The target is a transcriptional regulator of the ArsR family from a Candidatus Lokiarchaeota archaeon, and the sequence shown may be only one domain of it. Proteins of this family are typically small DNA-binding repressors, many of which respond to metal ions.

Target sequence: MRIVLGDLPQIFKALGDPTRLKLIRLLMFNNEEKLKVIDLAEKLGISQPAITQHINILKELDLIKSHREKNRIFYYINKIKYTSYQKALNSILELSSMKCKFNGKCSECPDNLQSKKEQ

The site is built mainly from helices. One stretch runs from Leu5 to Leu15 and offers Leu8, Pro9 and Phe12; a short turn at Gly16 and Asp17 leads into a second, from Pro18 to Phe29; a third, from Tyr85 to Lys99, adds Leu89, Ile92, Leu93 and Leu95. The surface is therefore largely greasy, but Lys13, Lys22, Arg25 and Lys99 give it a positively charged fringe.

The binder is a 64-residue minibinder with two helices joined by an acidic loop.

Starting sequence: SEEEKEELRKLLKALLKDIKNLKDAAAEASEDEDEGDDEFLDFIRKFAERAFKIIIDILDRLNN

Structure prediction before any mutation:
């Protein structure tokens, strides 16, 4: 599944919360451990209902998936979707400043980013 | 056209706000640990800083 440009506002909104960033980090660091909502709440120091709200936001982006085993639910990072979002975010960085830094020694692109290329 | 430039300015300003929130969230998320080798938070922080500057440059060109 590919990320379209229209999804970027949703991505920024979901990532613009320090608790959700910590949640993503915990799941990435503990990728091989099965983490339940109570584990995440304890590690983040917030209530289980609050963690569940954050989890739901990330699941709507398909960034986190759940796995049921018996009567417990475990959460983990959707690696495919994470890579797609990372690629979409990196494409924003390629809009202007990356072109100035590679072959031109463009230490300065003051007002005209295109004027350095006289072709 | 001026209407197209104004619409683009509004979109870019909204994006700047989101990116500023992202930058602040990443800084706060890394505040309580100082390993400084968190690949995820480091990626987010570097992305927010770079994207912010790029969008500011684009807004500056729109104002000229």
């Amino acid at each position: 599944m590919r990320i379209v440009l229209g999804d970027l506002p949703q991505i920024f909104k979901a990532l613009g919360d320090p608790t959700r960033l910590k949640l993503i980090r915990l799941l990435m660091f503990n990728n091989e451990e099965k983490l339940k909502v109570i584990d995440l709440a304890e590690k983040l120091g917030i209530s289980q209902p609050a963690i569940t709200q954050h989890i739901n936001i990330l699941k709507e982006l398909d960034l986190i998936k759940s796995h049921r085993e018996k009567n417990r639910i475990f959460y983990y990072i959707n690696k495919i979707k994470y890579t797609s979002y990372q690629k979409a975010l990196n494409s924003i960085l390629e809009l202007s400043s990356m072109k100035c830094k590679f072959n031109g020694k463009c230490s300065e692109c003051p007002d005209n980013l295109q004027s350095k290329k006289e072709q | 056209s001026e209407e197209e430039k104004e619409e683009l300015r509004k979109l870019l300003k909204a994006l700047l706000k989101d990116i500023k929130n992202l930058k602040d969230a990443a800084a706060e998320a890394s505040e309580d640990e100082d390993e400084g080798d968190d690949e995820f938070l480091d990626f987010i922080r570097k992305f927010a800083e770079r994207a912010f500057k790029i969008i500011i440059d684009i807004l500056d060109r729109l104002n000229n």

In the starting model, helix 1 of the binder lies along the target's Phe12 and Pro18, the loop places Asp32 by Lys22 and both Glu33 and Asp38 by Arg25, and helix 2 runs from Phe40, over Arg25, to Ile58, beside Leu95. All structures here are computed models, and whether a swap strengthens, weakens or maintains binding is likewise a computed judgement, not a measurement. Each variant is compared with the parent sequence, the best design so far.

The first variant combines Leu22 to Asp in helix 1, Asp32 to Phe in the loop and Phe40 to Gln at the start of helix 2. It is predicted to diminish binding severely. In the parent sequence Leu22 meets the target's Phe12 and Leu15, Asp32 forms a salt bridge with Lys22, and Phe40 covers Leu21, Ile24, Arg25, Met28 and Tyr82. The variant's own model is too uncertain to supply contacts. A likely reason is that polar and greasy groups now sit in each other's places.

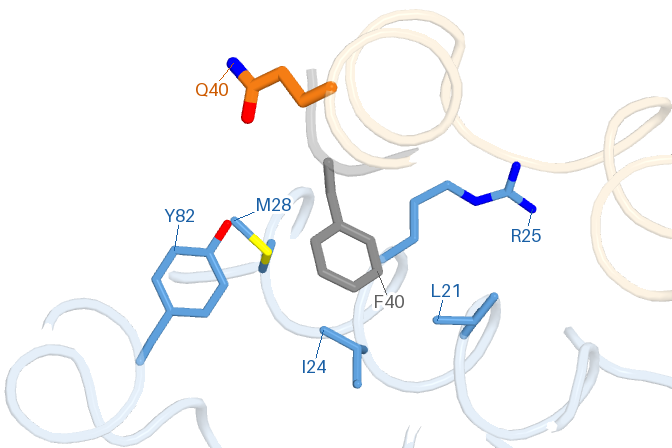
Phe40 to Gln, with the variant laid onto the earlier pose: the old side chain is gray, the new one orange, and the target's Leu21, Ile24, Arg25, Met28 and Tyr82 are blue. Only one of the repeated predictions is pictured each time, with dashes for its possible hydrogen bonds; the text goes by what most predictions agree on, which may be fewer bonds.

The next variant carries Ala26 to Arg in helix 1 and Ile44 to Met in helix 2. A large loss of binding is predicted, and the parent sequence stands. Both original residues are peripheral, Ala26 grazing Leu21 of the target and Ile44 grazing Leu15 and Leu21. No dependable new contacts can be read, but a long, charged arginine probably suits this greasy neighbourhood poorly.

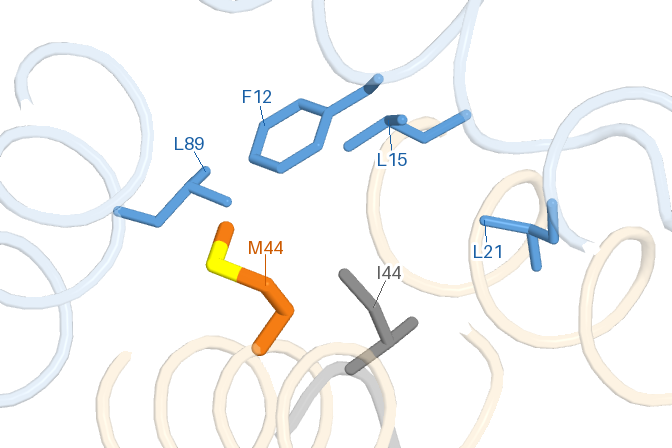
Ile44 to Met, laid onto the earlier pose, near the target's Phe12, Leu15, Leu21 and Leu89.

Two swaps in helix 2 follow, Leu41 to Glu and Ile54 to Leu. Together they are predicted to diminish binding. Leu41 rests against the target's Arg25, and Glu41 turns that contact into a salt bridge; Leu54 exchanges Leu93 and Leu95 for Ile92 and Ser96, while the binder's Asp18 gains Lys13. These contacts do not explain the loss, which shows that an added salt bridge is no guarantee of a better design.

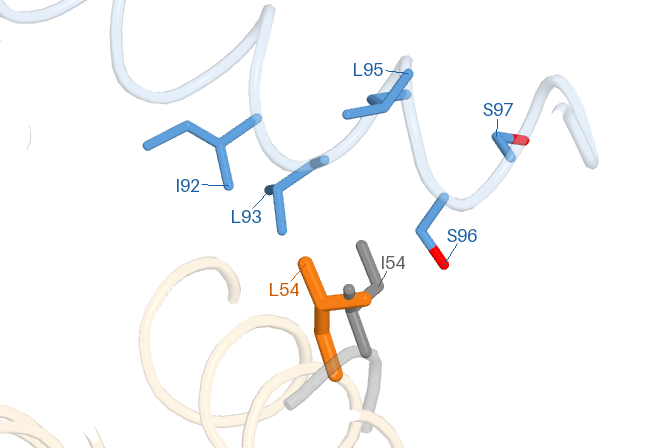
Ile54 to Leu, with the target's Ile92, Leu93, Leu95, Ser96 and Ser97.

Another helix 2 pair is Leu41 to Phe with Phe47 to Gly. It is predicted to leave binding about level, so the parent sequence is kept. Phe41 reaches Leu21 and Lys22 as well as Arg25, whereas Gly47 gives up the contacts of Phe47 with Phe12, Leu89, Ile92 and Leu93. The binder shifts, and Phe40 trades Leu21, Ile24 and Tyr82 for Phe29. Perhaps the broader aromatic at 41 offsets the side chain missing at 47, though the pair cannot prove it.

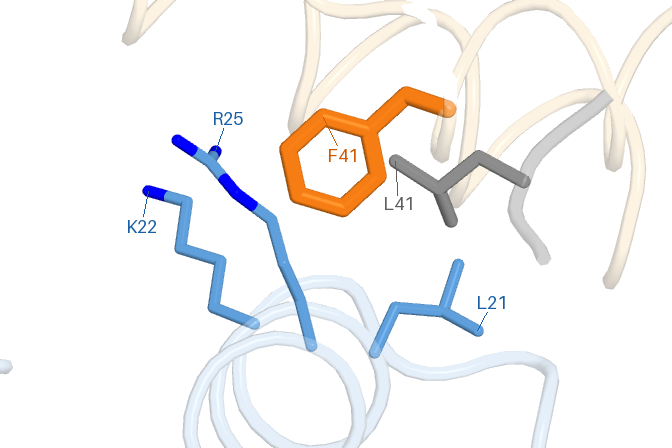
Leu41 to Phe, with the target's Leu21, Lys22 and Arg25.

A variant with three leucines comes next: Ile19 to Leu and Ala29 to Leu in helix 1, and Ala51 to Leu in helix 2. It is predicted to diminish binding. Ile19 touches the target's Phe12, Ala29 lies on Lys22, and Ala51 only skims Ile92 and Leu93. The new pose is not reliable enough to interpret, but the extra bulk at the two alanines may be hard to accommodate.

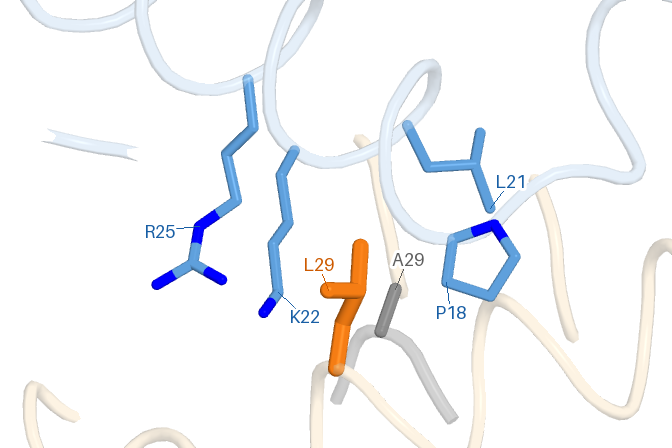
Ala29 to Leu, with the target's Pro18, Leu21, Lys22 and Arg25.

Ala29 to Glu, at the end of helix 1, is then paired with Asp32 to Glu in the loop. This variant, too, is predicted to diminish binding. Both original residues meet the target's Lys22, Asp32 through a salt bridge. Although both swaps supply negative charge, the model yields no trustworthy contacts; the larger side chains may disturb a close fit, so charge alone does not seem to be enough.

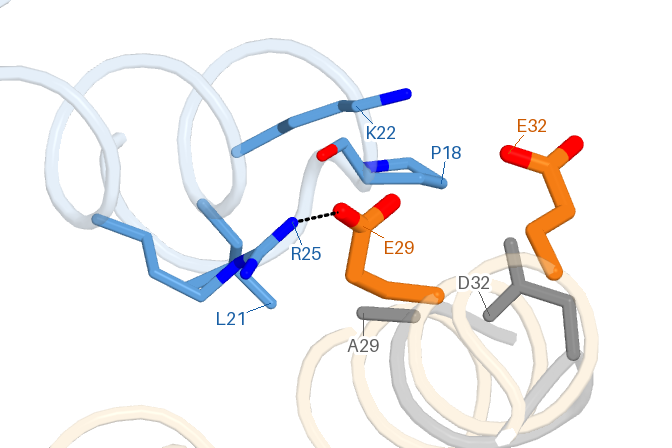
Ala29 to Glu and Asp32 to Glu, with the target's Pro18, Leu21, Lys22 and Arg25.

Helix 1 next takes three swaps at once, Asn21 to Leu, Leu22 to Met and Ala29 to Arg. Binding is predicted to fall sharply. Asn21 had only a faint contact with the target's Gly16, Leu22 sat on Phe12 and Leu15, and Ala29 lay against Lys22. No firm contacts emerge for the replacements. Arg29 would bring positive charge towards Lys22, a plausible source of repulsion, but its share of the loss cannot be separated.

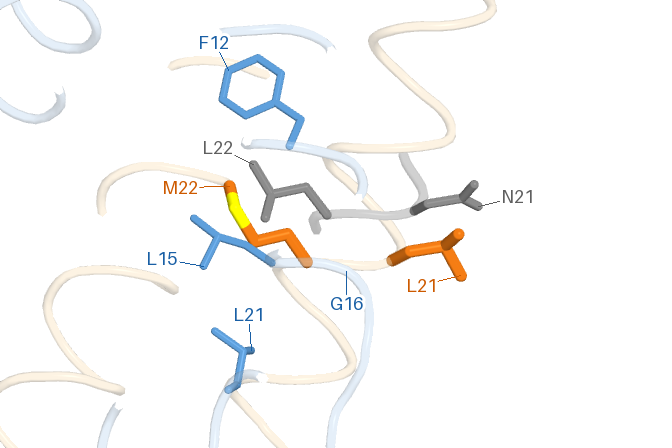
Asn21 to Leu and Leu22 to Met, with the target's Phe12, Leu15, Gly16 and Leu21.

Ala25 to Phe in helix 1 is combined with Asp38 to Asn in the loop. The variant is predicted to diminish binding by a wide margin. Ala25 nestles against the target's Gly16, Asp17 and Pro18, and Asp38 holds Arg25 by a salt bridge. The variant's pose is unclear, but asparagine has no charge with which to keep that salt bridge, and phenylalanine is far bulkier than alanine.

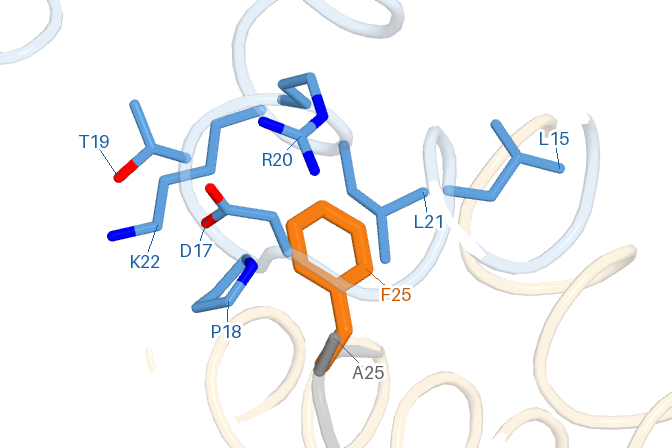
Ala25 to Phe, laid onto the earlier pose, with the target's Leu15 and residues Asp17 to Lys22.

Two larger aromatics enter in the following variant, Leu15 to Tyr in helix 1 and Phe40 to Trp in helix 2. Binding is predicted to stay about the same, and the parent sequence is unchanged. Tyr15 adds Leu5, Leu8 and Pro9 to the original contact with Phe12, and its side chain hydrogen-bonds to the backbone of Leu5. Trp40 retains all the contacts of Phe40 and hydrogen-bonds to the backbone of Leu21. Elsewhere, Leu41 loses Arg25 and Phe43 loses Leu89, which may cancel the gains.

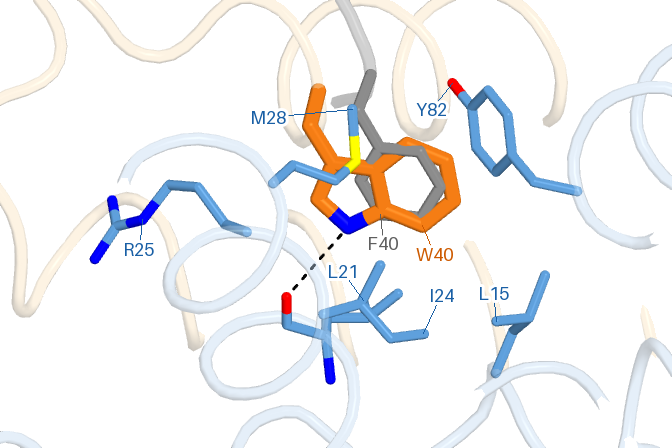
Phe40 to Trp, with the target's Leu15, Leu21, Ile24, Arg25, Met28 and Tyr82.

Leu22 to Met returns, now with Ala25 to Glu, also in helix 1. The pair is predicted to diminish binding. Leu22 faces the target's Phe12 and Leu15, and Ala25 faces Gly16, Asp17 and Pro18. Contacts in the new model are uncertain, yet a glutamate near Asp17 would set like charges close together, a reasonable suspect.

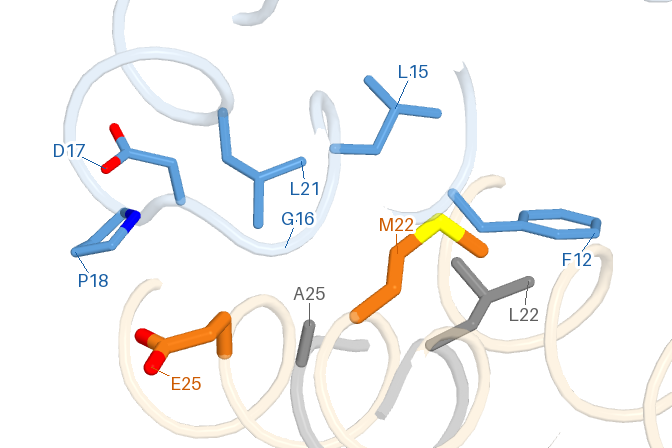
Leu22 to Met and Ala25 to Glu, with the target's Phe12, Leu15, Gly16, Asp17, Pro18 and Leu21.

Ile19 to Phe and Ala29 to Tyr in helix 1 are joined by Ile44 to Trp in helix 2. This variant is predicted to diminish binding. The original side chains touch Phe12, Lys22 and, lightly, Leu15 and Leu21 of the target. Their replacements have no well-defined pose, and three bulky rings may simply be too much for the space available.

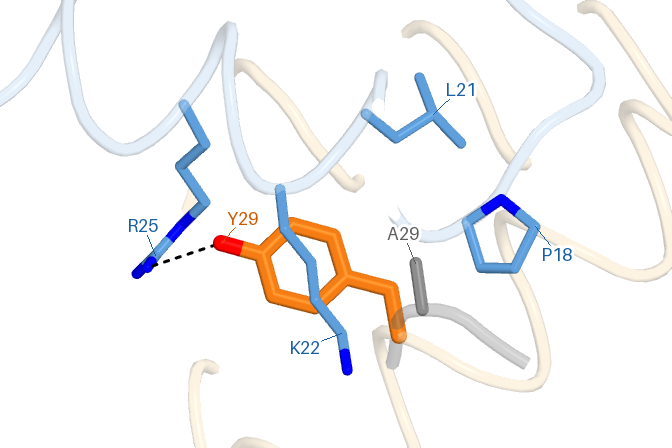
Ala29 to Tyr, with the target's Pro18, Leu21, Lys22 and Arg25.

The next swaps are Leu12 to Tyr in helix 1 and Asp37 to Glu in the loop. Together they are predicted to boost binding, and both pass into the parent sequence. Neither original residue has a steady contact with the target; Tyr12 now just reaches Leu95, and Glu37 still touches nothing consistently. Leu15 gains Ile92 while Phe43 loses Leu89. Such small changes leave the improvement largely unexplained.

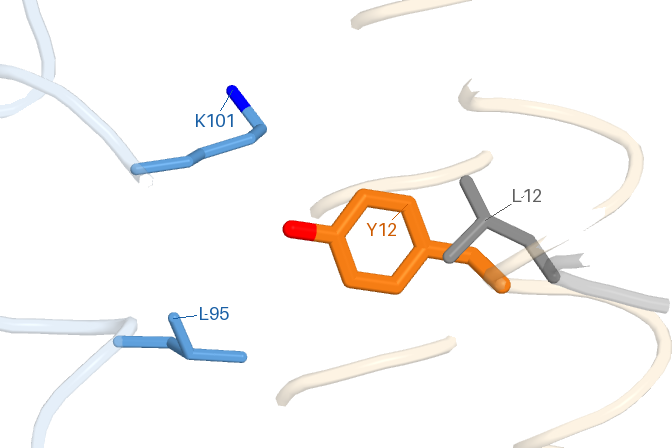
Leu12 to Tyr, with the target's Leu95 and Lys101.

On this new background, Ile19 to Leu in helix 1 is tested with Phe47 to Gln in helix 2. The variant is predicted to diminish binding. Leu19 keeps the contact with the target's Phe12, but Gln47 retains only Leu93 of the four residues met by Phe47. The pose moves, and contacts from Leu15 to Ile92 and from Phe40 to Leu21 disappear. The loss of greasy contact is a probable cause.

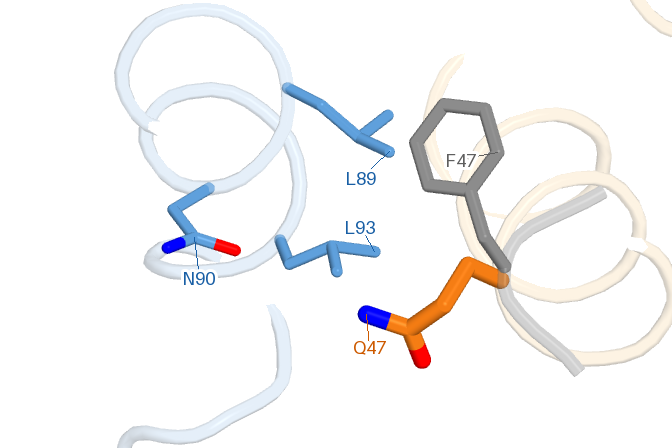
Phe47 to Gln, with the old binder laid onto the new pose, and the target's Leu89, Asn90 and Leu93.

Asp18 to Gly in helix 1 and Leu41 to Tyr in helix 2 form the following variant. It is predicted to boost binding, so both swaps join the parent sequence. Gly18 hardly meets Phe12, which Asp18 had touched, while Tyr41 adds Leu21 to the contact with Arg25. Nearby, Leu11 and Ala14 gain Pro9 and Leu15 gains Leu8, although Leu15 loses Ile92 and Phe40 loses Leu21 and Met28. Removing a charged group from beside greasy Phe12 may help, as may the tyrosine ring; the two effects are not separated.

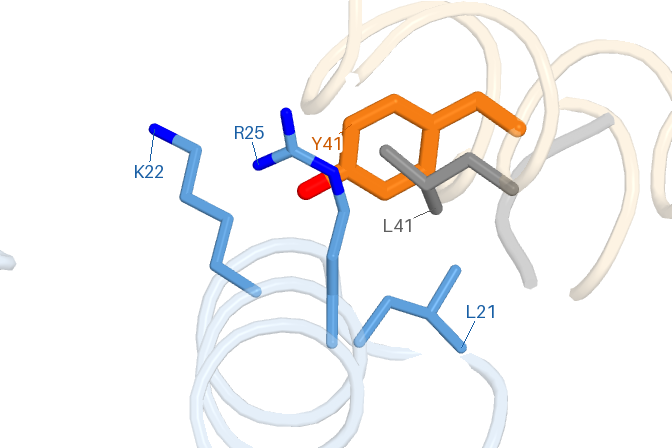
Leu41 to Tyr, with the target's Leu21, Lys22 and Arg25.

Leu22 to Met and Phe47 to Gln are next placed together. They are predicted to diminish binding. Met22 keeps Phe12 and Leu15 of the target but loses Leu21, as does the binder's Ile44. Gln47 gains a hydrogen bond to Gln86 and retains Leu89, but gives up Phe12 and Leu93. Here the polar gain seems not to repay the lost greasy contact.

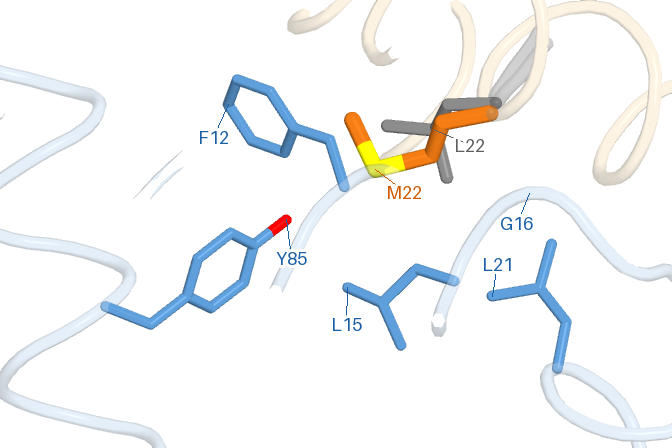
Leu22 to Met, with the target's Phe12, Leu15, Gly16, Leu21 and Tyr85.

Leu11 to Phe in helix 1 and Ile55 to Phe in helix 2 make up another variant. Binding is predicted to diminish. Phe11 keeps Leu5 and Pro9 and adds Gly6, and Phe55 stays on Ile92; the only listed loss is the contact of Ile44 with Leu21. The contacts therefore give little account of the result.

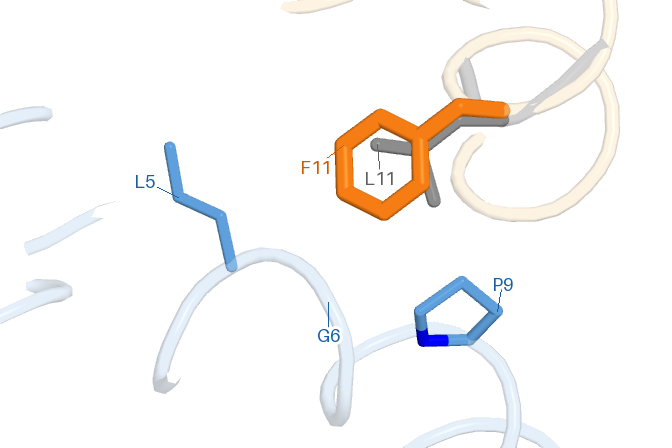
Leu11 to Phe, with the old binder laid onto the new pose, and the target's Leu5, Gly6 and Pro9.

Ile55 to Phe appears again, this time with Leu15 to Ser in helix 1 and Ile44 to Val in helix 2. The trio is predicted to diminish binding. Ser15 keeps Phe12 but loses Leu8 and Pro9, and Val44 meets Leu21 only weakly. Phe55 adds Leu8 and Phe12 to Ile92, yet the pose shifts and Phe47, Arg50 and Ile58 each lose a contact. The small, polar serine probably fills the greasy site less well than leucine.

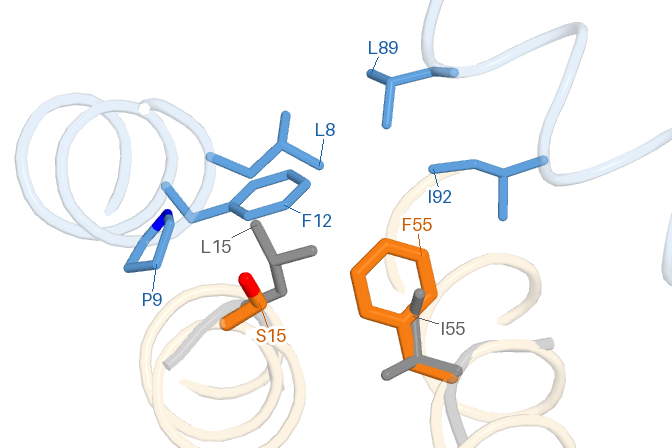
Leu15 to Ser and Ile55 to Phe, with the old binder laid onto the new pose, and the target's Leu8, Pro9, Phe12, Leu89 and Ile92.

Ile19 to Leu and Asn21 to Arg in helix 1 are now combined with Phe47 to Gln in helix 2. This variant is predicted to boost binding, and all three swaps are carried forward. Leu19 stays on Phe12, and Arg21 moves from the edge of Gly16 to Lys13. Gln47 hydrogen-bonds to Gln86 and Asn90 while keeping Leu89 and Leu93, so it gives up only Phe12. That fuller set of contacts may be why glutamine fares better here than in its earlier appearances, but the contribution of Arg21, whose charge matches that of Lys13, remains unclear.

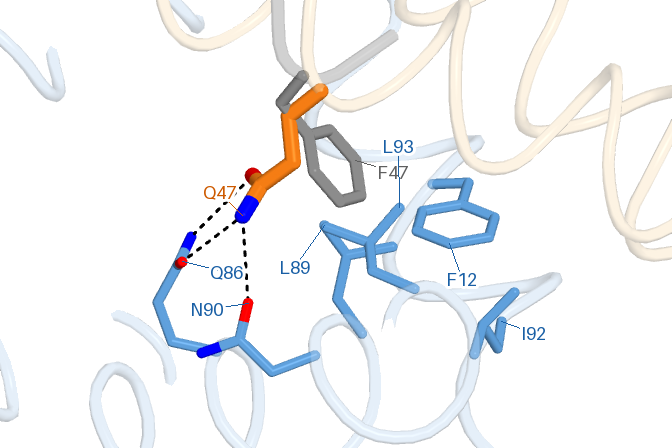
Phe47 to Gln, with the target's Phe12, Gln86, Leu89, Asn90, Ile92 and Leu93.

This last variant is the best design overall, with a large predicted gain over the starting sequence and a confidently modelled interface.

Final sequence: SEEEKEELRKLYKALLKGLKRLKDAAAEASEDEDEGEDEFYDFIRKQAERAFKIIIDILDRLNN

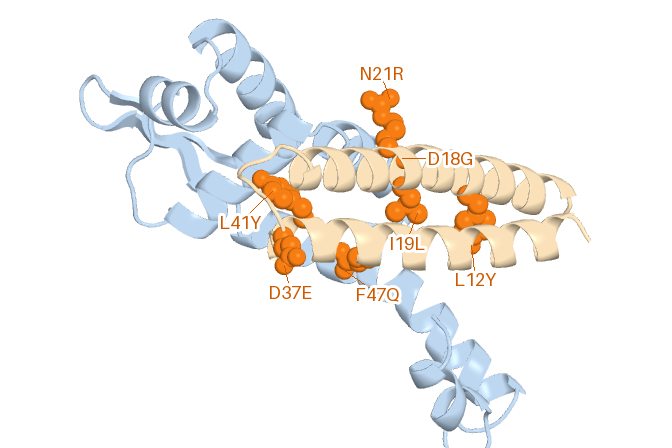
The whole final complex, with the target pale blue, the binder pale orange, and the side chains that differ from the start shown as orange spheres.

Taken together, the predictions favor a binder whose first helix presents leucines to the target's Leu8, Pro9 and Phe12. Leu15 and Leu22 serve this purpose: tyrosine at 15 is tolerated in company, whereas the variants with serine at 15, or with aspartate or methionine at 22, all fall behind. Ala25 and Ala29, against Pro18 and Lys22, are best left small, since every variant that enlarges either one loses ground, though never in isolation.

The loop calls for acids facing the basic fringe, Asp32 towards Lys22 and Asp38 towards Arg25. At the start of helix 2, position 40 favors a broad aromatic: tryptophan holds level in its pair, while glutamine belongs to a variant that fails badly. Position 41 appears to suit tyrosine, beside Leu21, Lys22 and Arg25.

Position 47 depends on its surroundings. Glutamine is part of two weaker variants and one stronger one, and looks useful only where it reaches both Gln86 and Asn90 without leaving Leu89 and Leu93. The main things to avoid are bulk at the small alanines, polar groups facing Phe12, and the assumption that one new salt bridge or hydrogen bond will make up for a disturbed fit. Because no swap is tried alone, these remain leanings to be tested, not rules.